Researcher: The surface our nanobody covers is a helix and the neighbouring strands of a UspA-family universal stress protein from Nakamurella. Both chains are numbered sequentially.

Target: MTIEESNRTVLVGIDGSANSLAALRWALREGAATGSPVEVVHCWIPQTLTDVALGSSQELQVASACMLQNEVAAALADVGPDPVSGRMPVVTQLSRHGNPTAILPERSAGARLLVLGARTSTALSDLFRGNVESACRRHAACPVVVVDERKDAVRHHPAPHTQAVSQ

Starting nanobody: QVQLQESGGGLVQAGGSLRLSCAASGSVSGIQSMGWYRQAPGKQRELVAHSTIVGKIIYADSVKGRFTISRDNAKNTVYLQMNSLKPEDTAVYYCNASVNLSGERARNYWGQGTQVTVSS

Predicted starting complex, target first:
């Protein structure tokens, strides 16, 4: 991996699910090991009529930023410095209003890796937001790593190859 | 660029107290959250206390009731009051801050750390 390639971002999308938080930890370990900066993205959209009716976009953005701060703080404590390099990862957090199926592939154009948690089987989530894992595997401009807290990580390239990595 | 400077570390006997400070300087347009981590030799870095932009405070279980985090947003400074110190609190204490780059983006910065040593 070249110096220029290691300078490109490891992008990770989180939604608070166990798999997405496992993906966050995986991304932080990768960033610490390689020196790549890590960008942690939480995409939010109003999900209830109450959210829309109250005009609560500012409240939702604050909640998103708070969730990012809490989860990144916990994950950094859990991951710690890379055991070989001694580096802590460089982390940027992004709270973005919008659908992750559009935002994450778009942002992958500047990334070295896109890291996601394995999707839940919830059909209602897919109907409102679409399947984030599927959209990213189809449209991302960089390799995609899918993490399940109970399984090895699976890497998908634009022409797919898989790699299992225990979480 | 943002720089974090820790101070207040040192050597103290068990049962004693220390107060750590972390001041942010540079291009500080808004600190969203600030917190303290520690790392003892041969151990992973762990969260000690964290204060979020909504004022929620999180403590590690090992320090609850003994340590108190507070912040002064006007000075971009976070404090950690450490009471009833124990030898197992011996570590390098690091400040971390999440600093607003834009309305949607924040970047985490680390201080260089300050040594706290608790003798028996």
């Amino acid at each position: 991996m070249t110096i220029e390639e290691s300078n490109r971002t490891v992008l990770v999308g989180i939604d608070g699910s166990a798999n997405s938080l496992a993906a966050l930890r995986w991304a932080l370990r990768e960033g610490a090991a390689t020196g790549s900066p890590v960008e942690v993205v939480h995409c939010w959209i109003p999900q209830t009529l109450t959210d829309v009716a109250l005009g609560s976009s500012q409240e939702l953005q604050v909640a998103s930023a708070c969730m990012l701060q809490n989860e990144v703080a916990a994950a950094l404590a859990d991951v710690g410095p890379d055991p070989v390099s001694g580096r802590m990862p460089v982390v940027t957090q992004l709270s973005r209003h919008g659908n992750p199926t559009a935002i994450l592939p778009e942002r992958s154009a500047g990334a070295r890796l896109l890291v996601l948690g394995a999707r839940t089987s919830t059909a209602l989530s897919d109907l409102f937001r679409g399947n984030v894992e599927s959209a990213c595997r189809r449209h991302a401009a960089c390799p995609v790593v899918v993490v399940d807290e109970r399984k090895d990580a699976v890497r998908h390239h634009p022409a797919p190859h898989t790699q299992a990595v225990s979480q | 660029q943002v720089q974090l400077q820790e101070s207040g570390g040192g050597l103290v006997q068990a049962g004693g107290s220390l107060r750590l400070s972390c001041a942010a300087s540079g291009s500080v347009s808004g600190i969203q959250s600030m917190g303290w981590y520690r790392q003892a030799p041969g151990k992973q870095r762990e969260l000690v206390a964290h204060s979020t932009i909504v004022g929620k405070i999180i403590y590690a279980d090992s320090v609850k009731g003994r340590f108190t985090i507070s912040r002064d947003n006007a000075k971009n400074t976070v404090y950690l009051q450490m009471n009833s110190l124990k030898p197992e609190d011996t570590a390098v204490y690091y400040c971390n801050a999440s600093v607003n780059l834009s309305g949607e983006r924040a970047r985490n910065y680390w201080g260089q750390g300050t040594q706290v040593t608790v003798s028996s």

Modeller: The binder's CDR1, CDR2 and framework lie against the helix, around target Gln69 and Ala73. CDR3 pairs backbone to backbone with the strand carrying target Val91, Gln93 and Ser95. All structures and changes in binding here are predictions, not measurements.

Researcher: Taking the best design so far as the baseline, is the binder mutant Ser33Gly + Ser98Glu + Arg105Gly enhancing, neutral or detrimental?

Modeller: Strongly detrimental, as predicted, with no reliable placement on the target. Ser33 rests against target Gln69, Ser98 grazes Gln69 and Gln93, and Arg105 forms a salt bridge with target Glu39. Glycine cannot keep that bridge, but any of the mutations could be responsible.

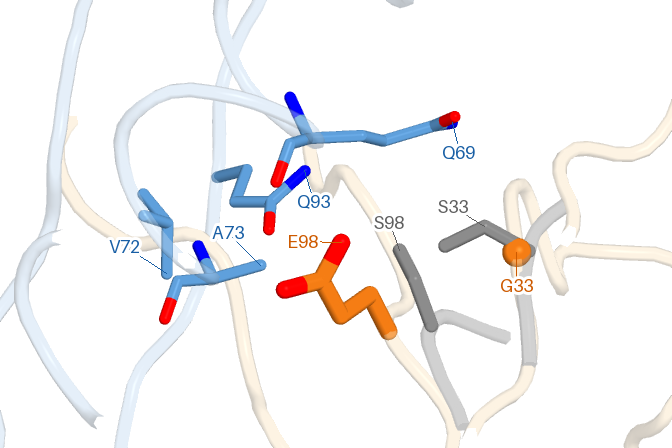
Ser98Glu and Ser33Gly overlaid on the baseline pose near target Gln69 and Gln93, with old side chains gray, new ones orange and target residues blue. Dashes in these pictures mark polar contacts in a single prediction; the text goes by what most predictions agree on, which may be fewer bonds.

Researcher: Which binds more tightly, Ile53Leu or the baseline?

Modeller: The baseline is predicted to, by far. Ile53 in CDR2 only brushes target Gln69, yet its isomer leaves the complex uncertain. That faint contact doesn't explain the loss.

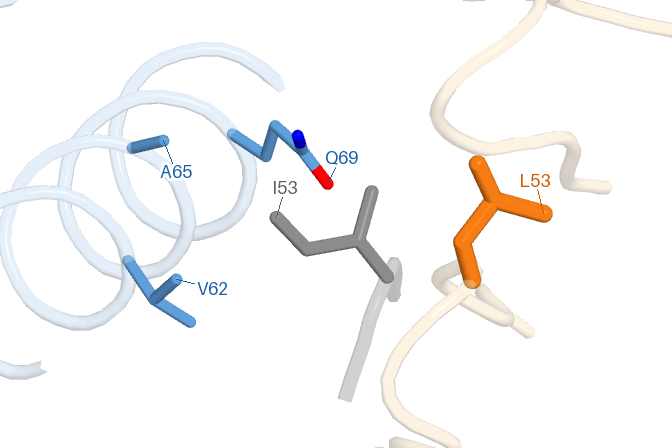
Ile53Leu beside target Val62, Ala65 and Gln69.

Researcher: Should Ser98Thr be considered a downgrade?

Modeller: Yes, a large predicted downgrade, without a dependable pose. This CDR3 serine lightly touches target Gln69 and Gln93. Threonine keeps the hydroxyl, so its added methyl may fit poorly.

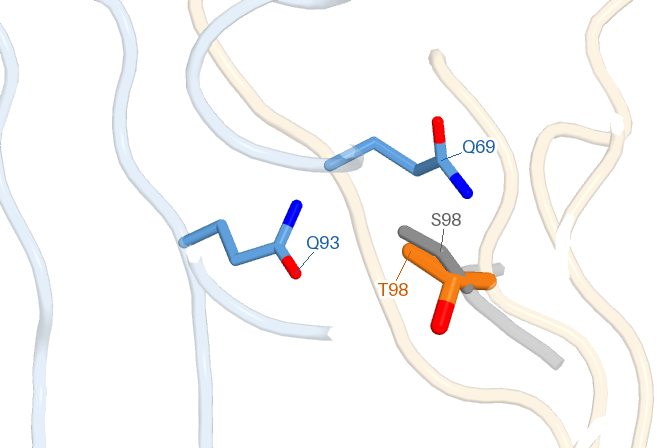
Ser98Thr near target Gln69 and Gln93.

Researcher: Does Asn108Ile favour binding or disfavour it?

Modeller: The prediction favours it. This CDR3 position keeps its backbone hydrogen bond to target Val91, and isoleucine adds packing against target Val72 and Val91, a nonpolar patch that plausibly suits it better than an amide. Binder Val54 also gains contact with target Cys66. This mutant becomes the baseline.

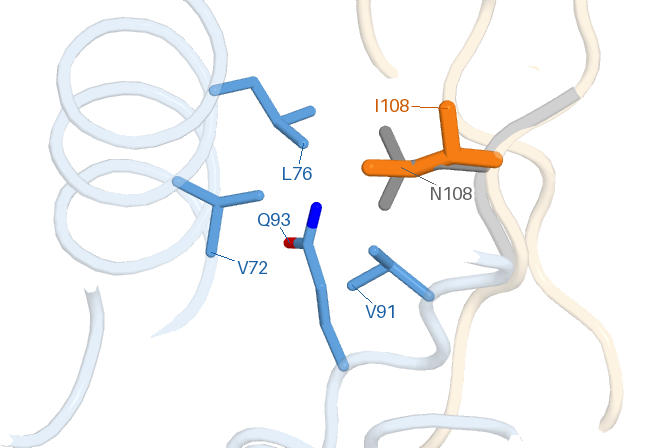
Asn108Ile among target Val72, Leu76, Val91 and Gln93.

Researcher: What is the net effect of Ser33Asn + Ile58Val + Ala106Asn?

Modeller: A large net loss in predicted binding, with no clear docking. In the baseline, Ser33 and Ile58 lean on target Gln69 and Asn70, while Ala106 pairs with the backbone of target Gln93. The mutations' effects can't be separated.

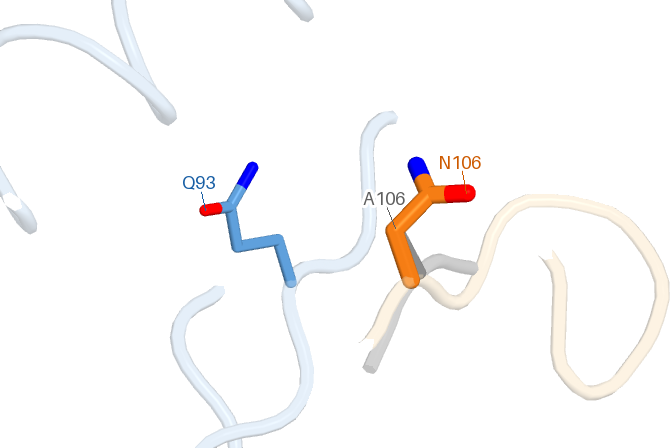
Ala106Asn next to target Gln93.

Researcher: What does Gln32Leu do to affinity?

Modeller: It sharply lowers predicted affinity, and the pose becomes doubtful. Gln32 in CDR1 hydrogen-bonds to target Gln69. Leucine's side chain cannot, which may explain the drop.

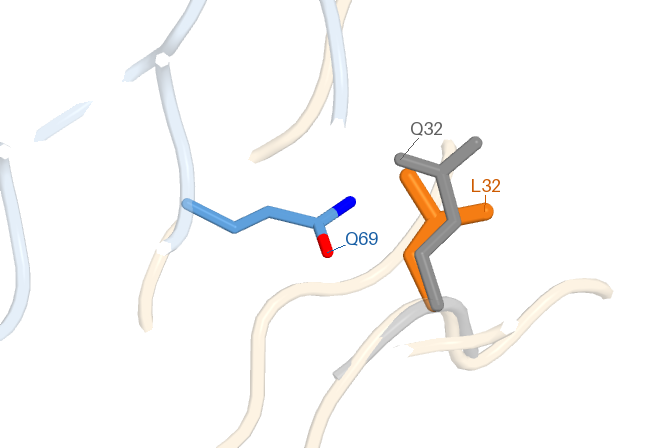
Gln32Leu beside target Gln69.

Researcher: How would you classify Gln32Ser + His50Leu + Ala106Leu?

Modeller: Highly detrimental in the model, which finds no convincing complex. Serine may not reach target Gln69, leucine replaces the histidine ring lying on target Ala73, and position 106 gains bulk beside the target strand. Each could contribute.

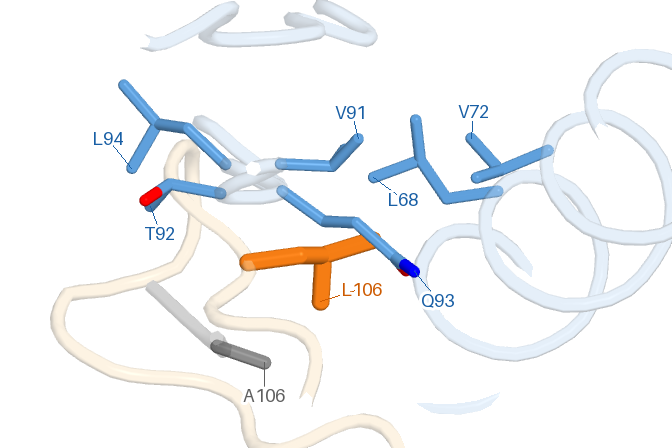
Ala106Leu overlaid on the baseline pose near target Leu68, Val72 and Gln93.

Researcher: Between Thr52Tyr + Ser98Thr + Ile108Arg and the baseline, which binds better?

Modeller: The baseline, by a wide predicted margin, and the mutant's position is unresolved. Tyrosine enlarges a residue that skims the target helix, and arginine brings charge to the patch at target Val72 and Val91. Ser98Thr was already damaging alone, so neither is necessarily to blame.

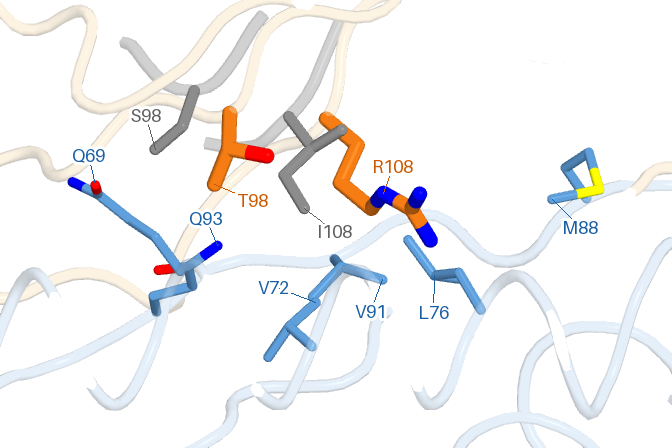
Ile108Arg and Ser98Thr overlaid on the baseline pose near target Gln69, Val72, Val91 and Gln93.

Researcher: Is His50Asn + Gly103Gln + Arg107Asn a step down?

Modeller: Yes, a steep one is predicted, with no trustworthy pose. Binder Gly103 and Arg107 only graze the target, at Gln61 and along Val90 to Thr92. Losing the His50 ring against target Ala73 might matter more, but that isn't isolated.

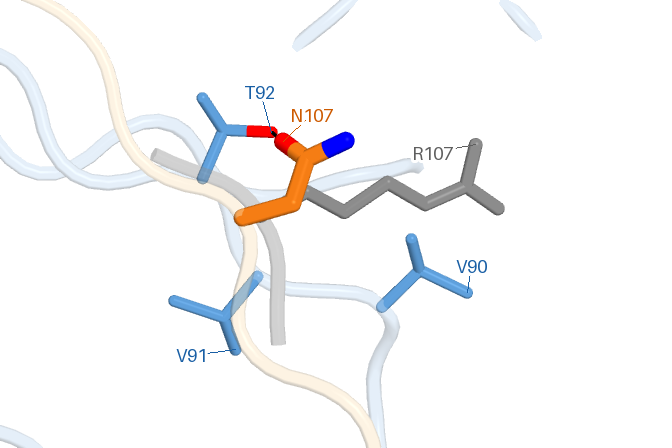
Arg107Asn alongside target Val90, Val91 and Thr92.

Researcher: Is binding helped or hurt by Gln32Leu + Ser98Asp + Ala106Ser?

Modeller: Badly hurt, the prediction says, with no settled arrangement. Gln32Leu again removes the hydrogen bond to target Gln69. It was enough alone, so we learn little about the two mutations near target Gln93.

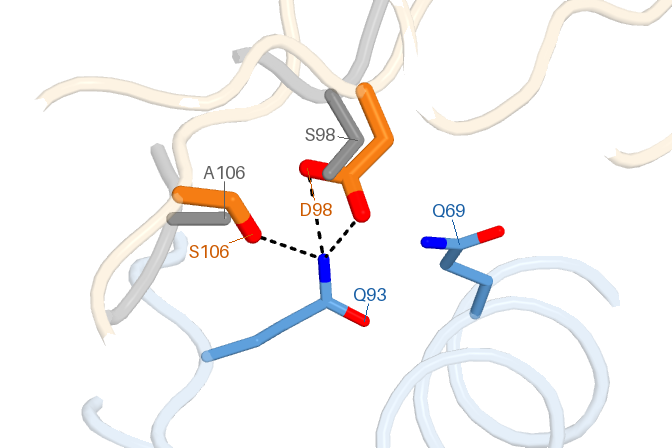
Ala106Ser and Ser98Asp near target Gln69 and Gln93.

Researcher: On balance, what comes of Thr52Met + Lys56Ser + Ala106Ser?

Modeller: A net loss in modelled binding. Met52 packs against target Cys66 and Gln69, which threonine only skimmed, and position 56 still just brushes target Asn70. Ser106 and Ser98 gain hydrogen bonds to target Gln93. However, binder Ser33 and Val54 lose their packing on the helix, perhaps displaced by methionine.

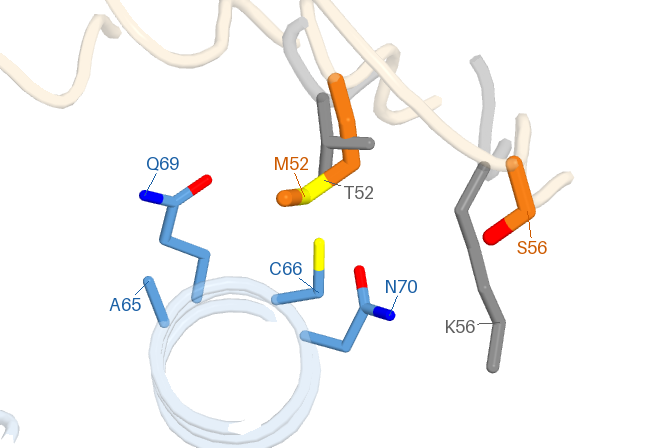
Thr52Met and Lys56Ser facing target Cys66, Gln69 and Asn70.

Researcher: How does affinity respond to Ser33Phe + Glu104Leu + Arg105Asp?

Modeller: Predicted affinity falls steeply, and no pose is credible. Phenylalanine adds bulk by target Gln69, leucine cannot keep Glu104's salt bridge with target Arg96, and aspartate would repel target Glu39. Charge complementarity probably suffers, though the causes are entangled.

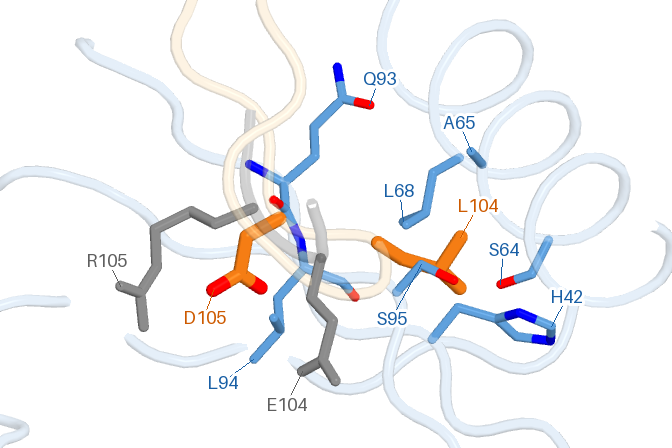
Glu104Leu and Arg105Asp overlaid on the baseline pose near target Gln93, Leu94 and Ser95.

Researcher: Is Ser98Gly enhancing, neutral or detrimental?

Modeller: Severely detrimental by prediction, leaving the docking uncertain. Serine's light contacts with target Gln69 and Gln93 hardly account for that. Since threonine also fares badly, the position may need a small polar side chain without a branch next to the backbone.

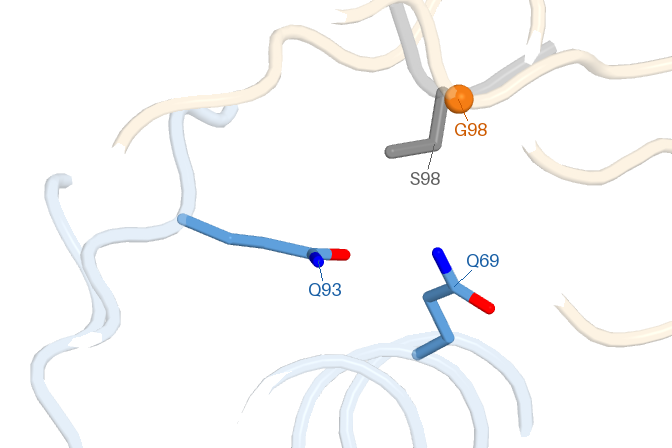
Ser98Gly near target Gln69 and Gln93.

Researcher: Which is the tighter binder, Val54Thr + Gly103Asp + Ala106Ser or the baseline?

Modeller: The mutant is predicted to be, and becomes the baseline. Ser106 keeps the backbone pairing with target Gln93 and adds another hydrogen bond, while binder Ser98 bonds to that glutamine and Ile108 packs against it. Thr54 loosens contact with target Cys66, and Asp103 still only grazes target Gln61. The extra bonds may help, but they also appeared in the weaker Met52 mutant, so credit stays shared.

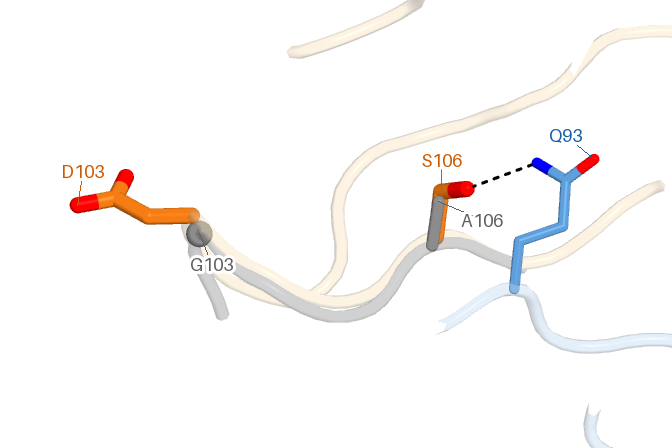
Ala106Ser and Gly103Asp, shown with target Gln93.

Researcher: Would Ile58Asn + Ser98Asp + Asn100Ala count as a downgrade?

Modeller: No, a large predicted upgrade, and we carry all three forward. Asp98 retains the hydrogen bond to target Gln93, whose amide could suit a carboxylate. Position 58 still brushes target Asn70, and position 100 has no lasting contact either way. Binder Leu47 gains packing on target Ala73, while Ile108 loses it on Gln93. These shifts don't clearly explain so large a gain.

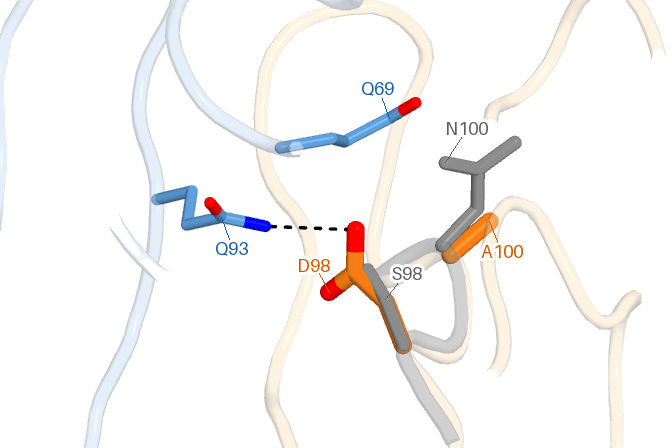
Ser98Asp and Asn100Ala, shown with target Gln69 and Gln93.

Researcher: Does Ile108Asp work for or against binding?

Modeller: Strongly against, in the prediction, with no reliable pose. Aspartate swaps hydrophobic packing on target Val91 for a charge that is probably costly to bury there.

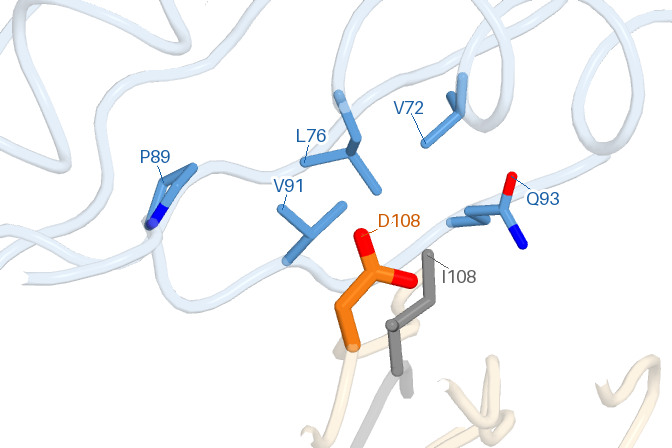
Ile108Asp overlaid on the baseline pose near target Val72, Leu76 and Val91.

Researcher: What is the overall effect of Thr54Arg + Asp98Glu + Ile108Val?

Modeller: A large computed loss, and the complex is ill-defined. Thr54, by now packed against target Cys66, becomes bulky and charged. Glutamate lengthens the side chain bonded to target Gln93, and valine shortens the one against target Val91. No single cause can be assigned.

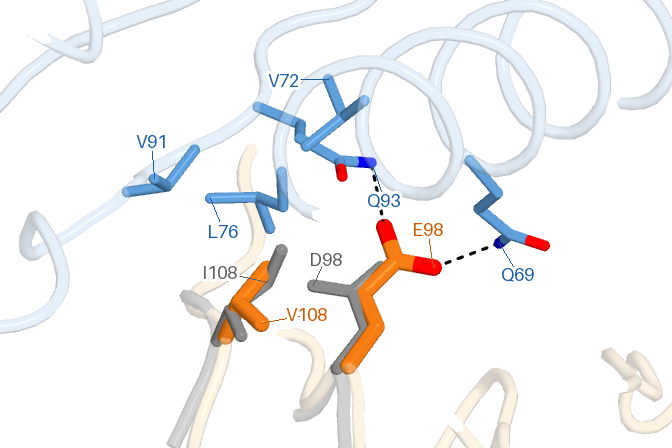
Ile108Val and Asp98Glu near target Gln69, Val72, Val91 and Gln93.

Researcher: Which design is best overall?

Modeller: The one carrying Val54Thr + Ile58Asn + Ser98Asp + Asn100Ala + Gly103Asp + Ala106Ser + Asn108Ile. It is predicted to bind far better than the start, with a confidently modelled interface.

Final nanobody: QVQLQESGGGLVQAGGSLRLSCAASGSVSGIQSMGWYRQAPGKQRELVAHSTITGKINYADSVKGRFTISRDNAKNTVYLQMNSLKPEDTAVYYCNADVALSDERSRIYWGQGTQVTVSS

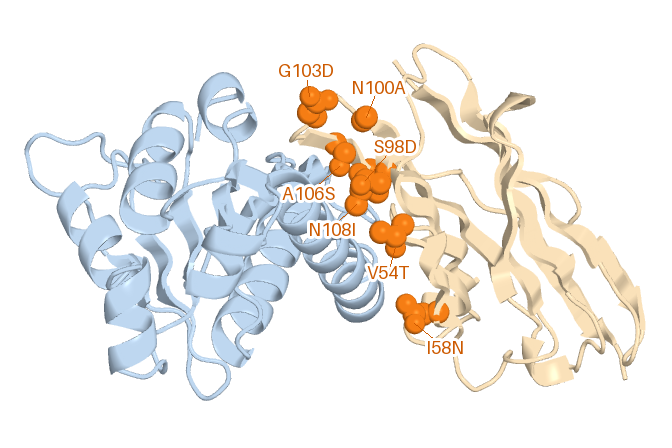
The final complex, with the target pale blue, the binder pale orange and side chains that differ from the start as orange spheres.

Researcher: What does this target want from a binder?

Modeller: The predictions favour a CDR3 paired along the target strand through binder positions 104, 106 and 108. Isoleucine at 108, against target Val91, is the one gain traced to a single mutation. The best design also offers target Gln93 short polar partners, Asp98 and Ser106, and keeps salt bridges from Glu104 to target Arg96 and Arg105 to target Glu39.

On the helix, binder Ser33, His50 and Ile53 surround target Gln69, while framework Tyr37 and Leu47 cover target Ala73, and Trp110 covers target Leu76 and Met88.

The predictions argue against aspartate at 108, threonine or glycine at 98, and leucine at 53 or 32, although Gln32's hydrogen bond is absent from the final model. More tentatively, avoid bulk at 52 and 106 and the loss of either salt bridge.